# Reading a nanobody interface, mutation by mutation

Target, a J domain-containing protein: MTYFTDVKEKRDLISKYRRLSLLYHPDKGGVLEKMQAINEEYNMLKHNFGKFPSDLRNVRVGNYVYVNSSTCLVTEVEEKLFVAKSLETNRVAMFAKDTGYGVFNFKIRAYAN

Starting binder, a nanobody: EVQLLESGGGLVQAGDSLRLSCAASGRTSSILAMGWFRQAPGKEREFVAAIFLRLGLTYYADSVKGRFTISRDNAKNTVYLQMNSLKPEDTAIYYCAAIASSRVGFYTRASEWDYWGQGTQVTVSS

In silico complex, binder last:
Amino acid sequence: MTYFTDVKEKRDLISKYRRLSLLYHPDKGGVLEKMQAINEEYNMLKHNFGKFPSDLRNVRVGNYVYVNSSTCLVTEVEEKLFVAKSLETNRVAMFAKDTGYGVFNFKIRAYAN
Amino acid sequence: EVQLLESGGGLVQAGDSLRLSCAASGRTSSILAMGWFRQAPGKEREFVAAIFLRLGLTYYADSVKGRFTISRDNAKNTVYLQMNSLKPEDTAIYYCAAIASSRVGFYTRASEWDYWGQGTQVTVSS
Repeated sequence: MTYFTDVKEKRDLISKYRRLSLLYHPDKGGVLEKMQAINEEYNMLKHNFGKFPSDLRNVRVGNYVYVNSSTCLVTEVEEKLFVAKSLETNRVAMFAKDTGYGVFNFKIRAYAN
Repeated sequence: EVQLLESGGGLVQAGDSLRLSCAASGRTSSILAMGWFRQAPGKEREFVAAIFLRLGLTYYADSVKGRFTISRDNAKNTVYLQMNSLKPEDTAIYYCAAIASSRVGFYTRASEWDYWGQGTQVTVSS
């Protein structure tokens, strides 16, 4: 996640997309590749944003997960790992999909709903 | 099938800076992350820093956070450790390491890292 990392709610997602579209629109001399990347990220997020996955193996960018007792936003997804940011503290950590444990901090664990 | 070659170690004074390099060769497309561990005399290897090559995400041990910076040059298959404000406590052999395993574990543990360099000595005099 590159352009929407500060978004916490779906309403703010739509608002930010509109601002980014105005800033980088090709008609205003924007870079087409950047606008295309913004559109791709928005389209992925609008389908997943604020939803809990059925299990961590199915996690998508934009999903929520619980980390201990905090709700976190999934910002990146790899084959066996994902990155989540706390909505409360903005702290970021990387987690194993198979165990939910933080790969650099054994004291935190992610859960699906 | 992955080889790691460190360079840039040496003797410096407290407060100085030093930049370590680690070049990867062989089957480098399989590398998930590269990083640095260090081992002081009589101590176990400890985690220093890591970078995930595709995502660019970085992690640091608390003892080096704010002073050390890990970075990458993917075109050269090389990672760097910029070490600023060096202290005598930073004196150690610094090892480059890489993860290419399909299994995910706790990456602060040296046992979770698949490939290792030979090490480069860093000595910080007071």

The site combines strand residues of the target (E76, L81, V83, M94, A96) with loop residues (E78, K80, V103, F104, F106). The binder's CDR2 loop meets the acidic E76 and E78 and the hydrophobic V83 and M94, while CDR3 reaches K80, L81 and the loop around F104. Binder F47, A50, F52, Y59, Y107 and T108 all touch target F104.

Mutations always refer to the binder, and numbering is sequential along each chain, following no antibody scheme. All structures and outcomes here are computed, not measured.

## Trial 1: L55R

Binder L55, in CDR2, rests against target E76. What is the verdict on L55R?

Result: Predicted to be detrimental, so the starting design stays. R55 forms a salt bridge with target E76 and touches E78, and neighbouring binder residues gain hydrophobic contacts. These gains do not explain the setback.

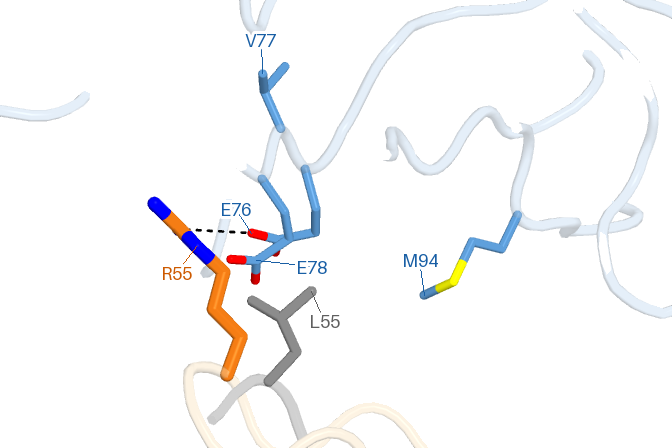
L55R near target E76 and E78, with the old side chain gray, the new one orange and target residues blue. Each close-up shows one of several predicted models, with close polar atoms joined by dashes; the text counts only contacts that most of the models share.

## Trial 2: F106L

Binder F106, in CDR3, lies against target Y101 and F106. What is the expected outcome of F106L?

Result: Probably improved binding, and the mutation is carried forward. L106 keeps target F106 and trades Y101 for F104. A smaller, flexible hydrophobic side chain may fit better between these rings.

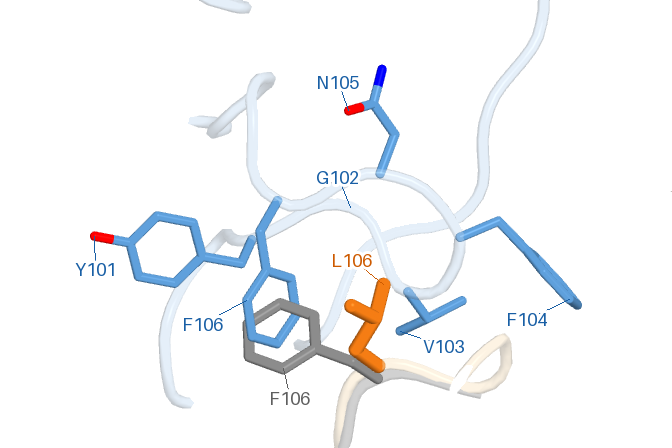
F106L beside target Y101, F104 and F106.

## Trial 3: L55F and S101N

Binder L55 now touches target E76 and E78, while S101, in CDR3, has no stable partner. Do L55F and S101N make the binder stick better?

Result: No, predicted binding stays roughly where it was, and neither is kept. F55 additionally reaches target V83 and M94, without evident benefit, and N101 finds no partner either.

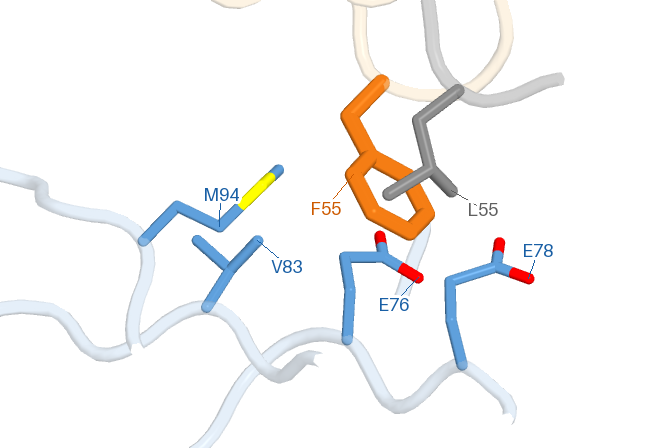
L55F among target E76, E78, V83 and M94.

## Trial 4: V104I and L106G

In CDR3, binder V104 contacts target K80, L81 and A96, and L106 contacts target F104 and F106. Are V104I and L106G likely to hurt the interaction?

Result: Yes, the prediction is far worse, with no reliable binding arrangement, and both are discarded. Glycine removes a hydrophobic side chain and isoleucine adds bulk; either could be responsible.

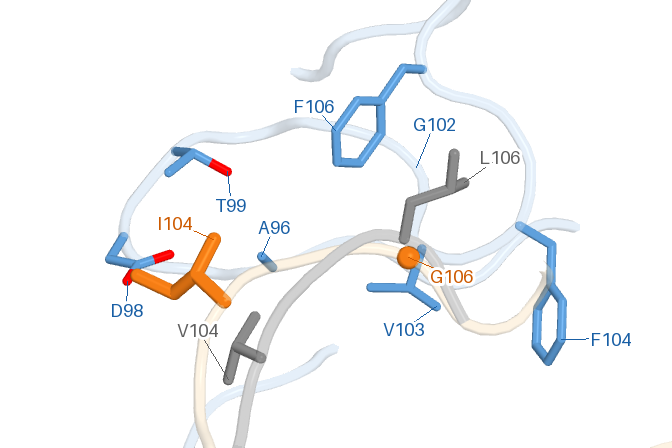
V104I and L106G laid onto the earlier design's pose, near target A96, F104 and F106.

## Trial 5: Y59L and Y107I

Binder Y59, in CDR2, hydrogen-bonds to the backbone of target M94 and touches F104. Y107, in CDR3, lies against target V103 and F104, with a backbone hydrogen bond to V103. What is the verdict on Y59L and Y107I?

Result: Predicted to be strongly detrimental, so both are dropped. I107 keeps the old contacts, but L59 loses the hydrogen bond and binder A50 loses target F104. Removing these aromatic rings may loosen the fit around F104.

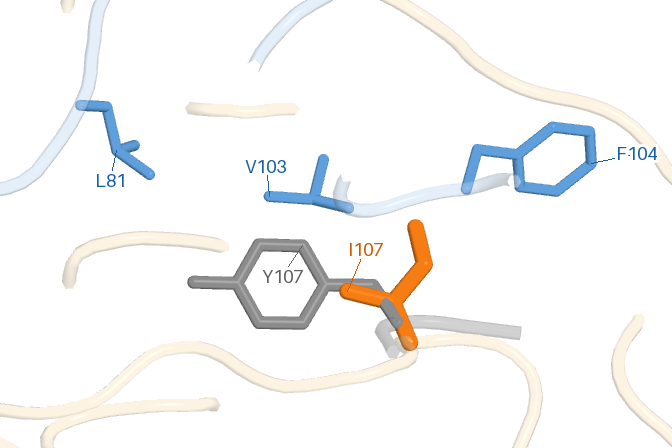
Y107I beside target L81, V103 and F104.

## Trial 6: S101R and V104T

Binder S101 lacks a steady partner, and V104 sits against target K80, L81 and A96. What is the expected outcome of S101R and V104T?

Result: Probably improved binding, and both join the best design so far. R101 forms a salt bridge with target E78. T104, similar in shape to valine but bearing a hydroxyl, hydrogen-bonds to target D98 and gives up L81. Binder R54 also gains a salt bridge with target E76. Both mutations plausibly suit this acidic surface, though their contributions cannot be separated.

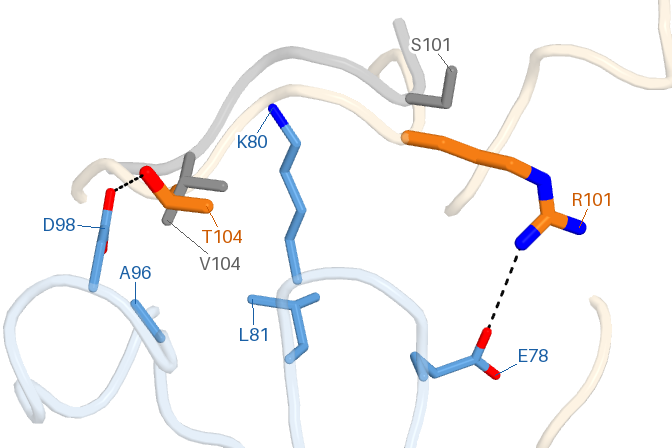
V104T and S101R near target E78, K80 and D98.

## Trial 7: L32R, R103P and G105Q

Binder L32, in CDR1, contacts target L81. In CDR3, R103 grazes target L81, and G105 grazes target V103 and F106. Do L32R, R103P and G105Q make the binder stick better?

Result: No, predicted binding is far worse, and none is kept. The complex cannot be modelled confidently. A charge beside target L81, a rigid proline or the loss of a flexible glycine could each disturb the fit.

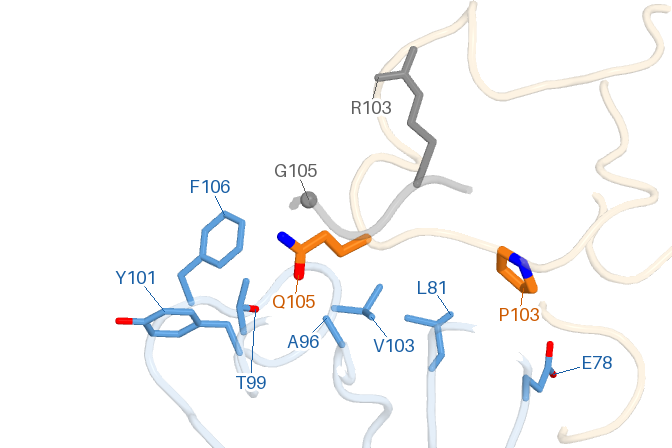
G105Q and R103P near target L81, V103 and F106.

## Trial 8: L57G, S102L and Y107I

Binder L57, in CDR2, covers target V83 and V92. S102, in CDR3, brushes target K80, and Y107 holds target V103 and F104. Are L57G, S102L and Y107I likely to hurt?

Result: Yes, a large loss is predicted, with no dependable pose, and all are dropped. Uncovering the target's valines may be costly. Y107I also featured in trial 5, but has not been tested alone.

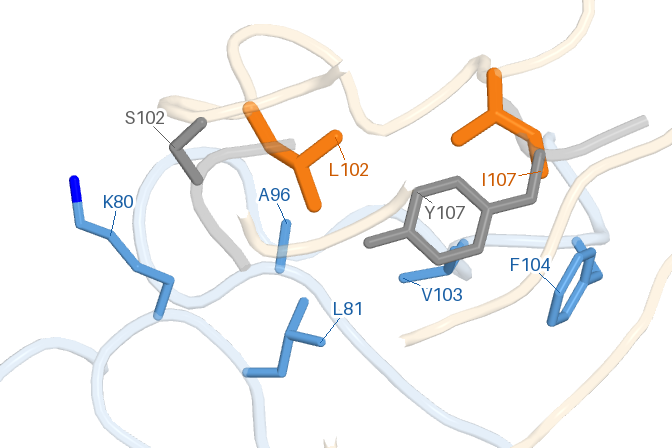
Y107I and S102L near target K80, V103 and F104.

## Trial 9: L55R and Y107F

Binder L55 touches target E76, and Y107 lies against target V103 and F104. What is the verdict on L55R and Y107F?

Result: Predicted to be detrimental, so the best design so far stands. R55 forms a salt bridge with target E76, and F107 keeps the backbone bond while adding target L81. However, binder T104 loses its hydrogen bond to target D98, which may contribute.

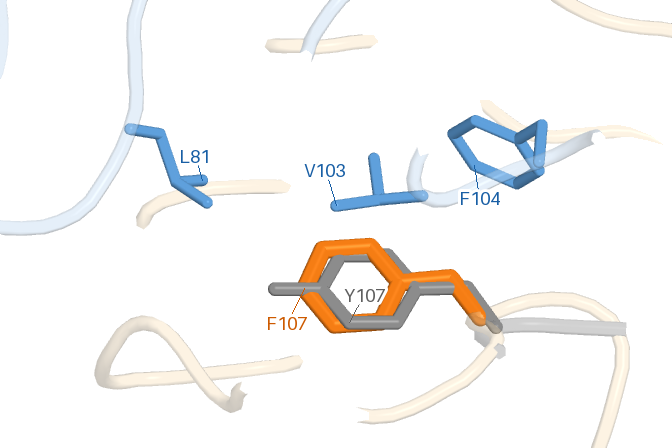
Y107F beside target L81, V103 and F104.

## Trial 10: F52Y, L55R and Y107F

Binder F52, in CDR2, contacts target M94 and F104, while L55 and Y107 sit as before. What is the expected outcome of F52Y, L55R and Y107F?

Result: Probably improved binding, and all three are carried forward. Y52 hydrogen-bonds to target E78 and lies against V83 and M94, leaving F104. R55 pairs with target E76 and hydrogen-bonds to T2, and F107 again reaches target L81.

Only F52Y separates this variant from trial 9, so it makes the difference in this combination. Tyrosine probably suits a spot where hydrophobic surface meets an acidic side chain.

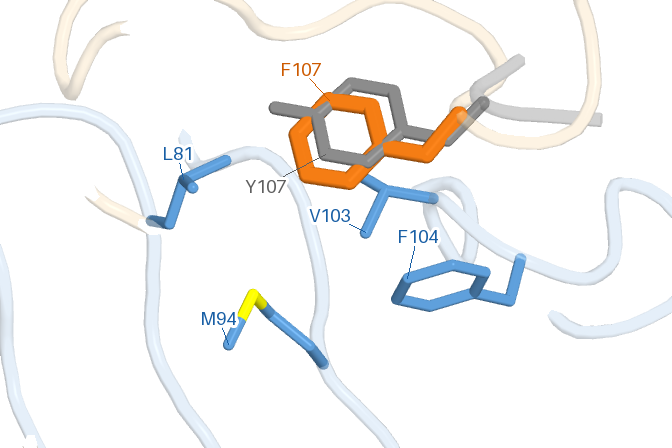
Y107F among target L81, M94, V103 and F104.

## Trial 11: I99V and S102G

Binder I99, in CDR3, has no lasting target contact, and S102 only brushes target K80. Do I99V and S102G make the binder stick better?

Result: No, predicted binding is worse, and neither is kept. V99 stays clear of the target, and G102 grazes target E79 and K80. Binder L106 swaps its packing against target F104 for a backbone bond, F107 loses its backbone bond to target V103, and L32 loses target L81. The CDR3 loop may have shifted.

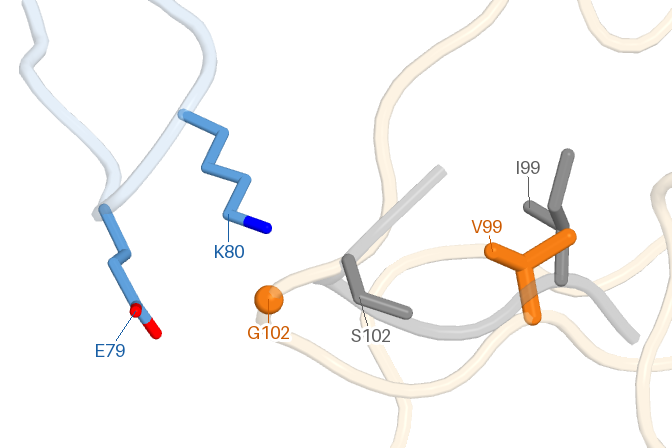
S102G and I99V, with target E79 and K80.

## Trial 12: R55E, Y59G and R109N

Binder R55 engages target T2 and E76, Y59 now touches only target F104, and R109, in CDR3, has no steady partner. Are R55E, Y59G and R109N likely to hurt?

Result: Yes, the prediction is far worse, with no trustworthy pose, and all are discarded. Glutamate could repel target E76, and glycine removes a ring from beside F104, but neither effect is isolated.

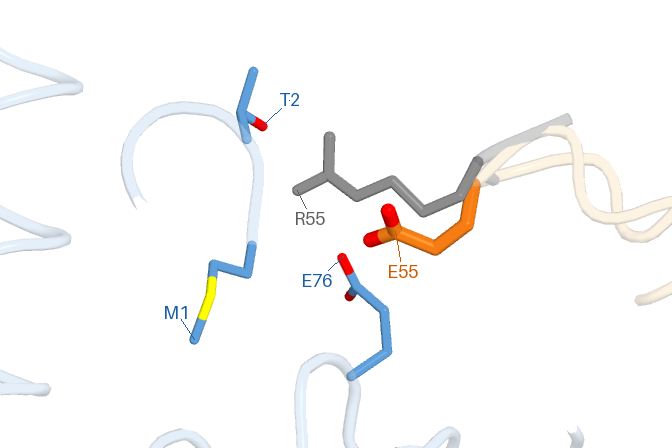
R55E laid onto the earlier design's pose, near target M1, T2 and E76.

## Trial 13: A100L and A110P

Binder A100 and A110, both in CDR3, make no stable target contact. What is the verdict on A100L and A110P?

Result: Predicted to be neutral, and neither is adopted. The new side chains do not engage the target either, which probably explains why little changes.

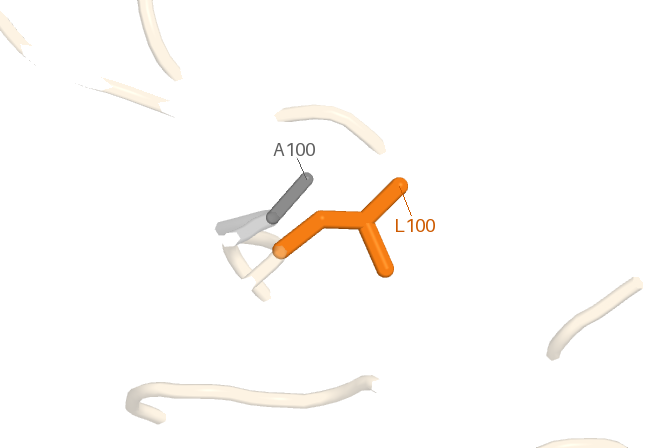
A100L, with no target residue close enough to be drawn.

## Trial 14: R54K

Binder R54, in CDR2, forms salt bridges with target E76 and E78. What is the expected outcome of R54K?

Result: Probably unchanged binding, and arginine stays. K54 pairs only with target E76. That may suffice because binder Y52 and R101 already engage target E78.

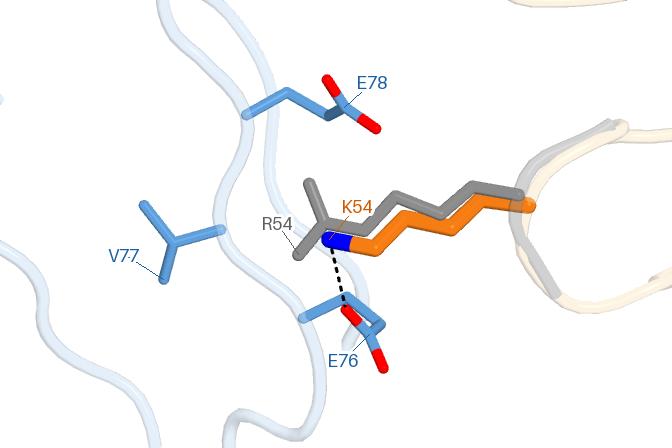
R54K near target E76 and E78.

## Trial 15: S102G

Binder S102 sits at the edge of target K80. Does S102G alone make the binder stick better?

Result: No, predicted binding stays about the same, and serine remains. G102 makes a backbone hydrogen bond to target K80, while binder L32 loses target L81. This suggests that the loss in trial 11 came from I99V or from the combination.

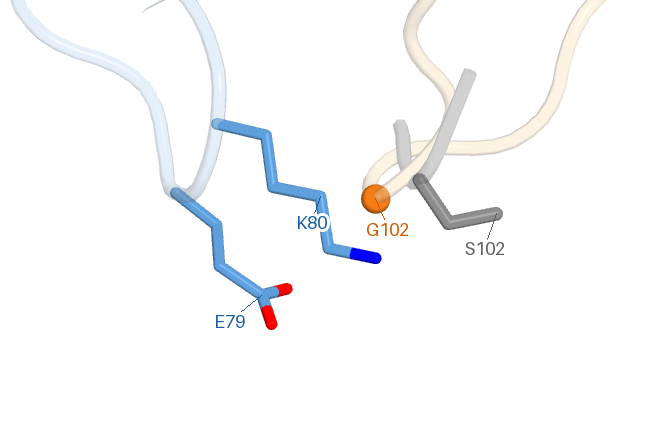
S102G beside target E79 and K80.

## Trial 16: L32N, Y52H and R101H

Binder L32 touches target E78 and L81. Y52 hydrogen-bonds to target E78 and covers V83 and M94, and R101 forms a salt bridge with E78. Are L32N, Y52H and R101H likely to hurt?

Result: Yes, predicted binding falls sharply, no convincing pose emerges, and none is kept. All three alter partners of target E78: asparagine is more polar than leucine, and histidine is shorter than tyrosine or arginine and mostly uncharged. Together they may undo that network.

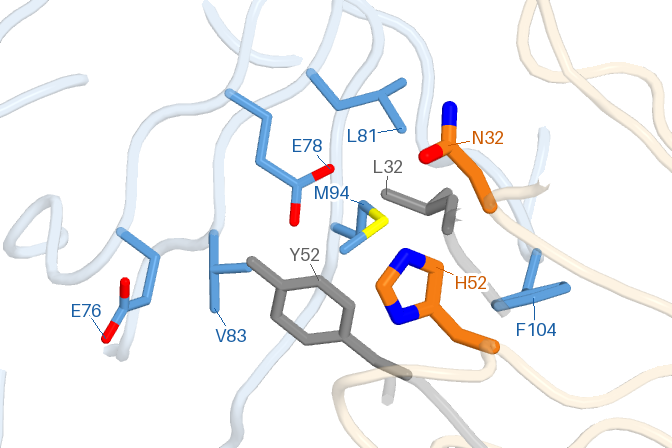
Y52H and L32N near target E78, L81, V83 and M94.

## Trial 17: R55G, R103A and F107P

Binder R55 holds target T2 and E76, and R103 grazes target L81. F107 contacts target L81, V103 and F104, with a backbone bond to V103. What is the verdict on R55G, R103A and F107P?

Result: Predicted to be strongly detrimental, with no reliable pose, so all are dropped. Glycine forfeits a salt bridge, and proline lacks both the aromatic ring and a backbone NH. Any of the changes could contribute.

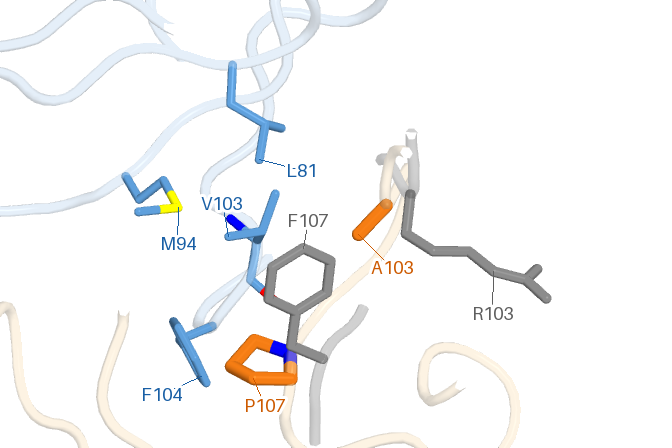
F107P and R103A laid onto the earlier design's pose, near target L81, V103 and F104.

## The final design

The best design overall comes from trial 10 and carries F52Y, L55R, S101R, V104T, F106L and Y107F. It is predicted to bind far better than the starting design, with a confidently modelled interface.

Final sequence: EVQLLESGGGLVQAGDSLRLSCAASGRTSSILAMGWFRQAPGKEREFVAAIYLRRGLTYYADSVKGRFTISRDNAKNTVYLQMNSLKPEDTAIYYCAAIARSRTGLFTRASEWDYWGQGTQVTVSS

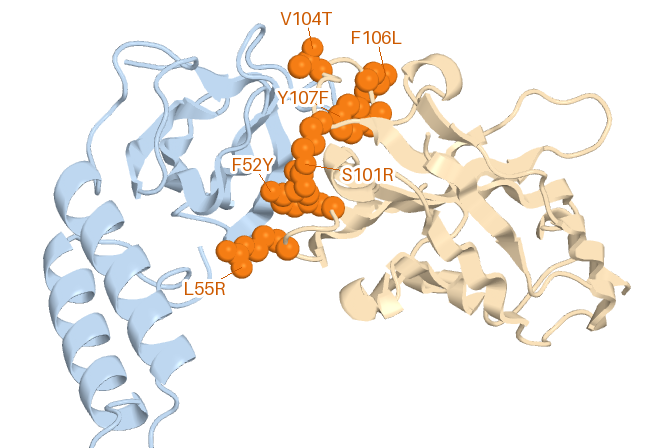
The final complex, with the target pale blue, the binder pale orange and side chains that differ from the start as orange spheres.

## What this target wants

The predictions favor hydrophobic cover for the target's V103, F104 and F106 loop. Binder F47, A50, Y59, L106 and F107 supply it, with leucine preferred to phenylalanine at 106 and a backbone hydrogen bond from 107 to target V103. Binder L32 and L57 extend the cover to target L81, V83 and V92.

At the target's acidic residues, they favor positive charges and hydroxyls: binder Y52 and R101 at E78, arginine or lysine at 54 near E76, and T104 at D98. A salt bridge alone is no guarantee, since binder R55 appears in an improved design only alongside Y52 and F107.

They disfavor combinations that put glycine at binder positions 55, 57, 59 or 106, remove the ring at 59 or 107, put proline at 103 or 107, or strip target E76 and E78 of their partners. These changes came in groups, so the cost of each remains uncertain.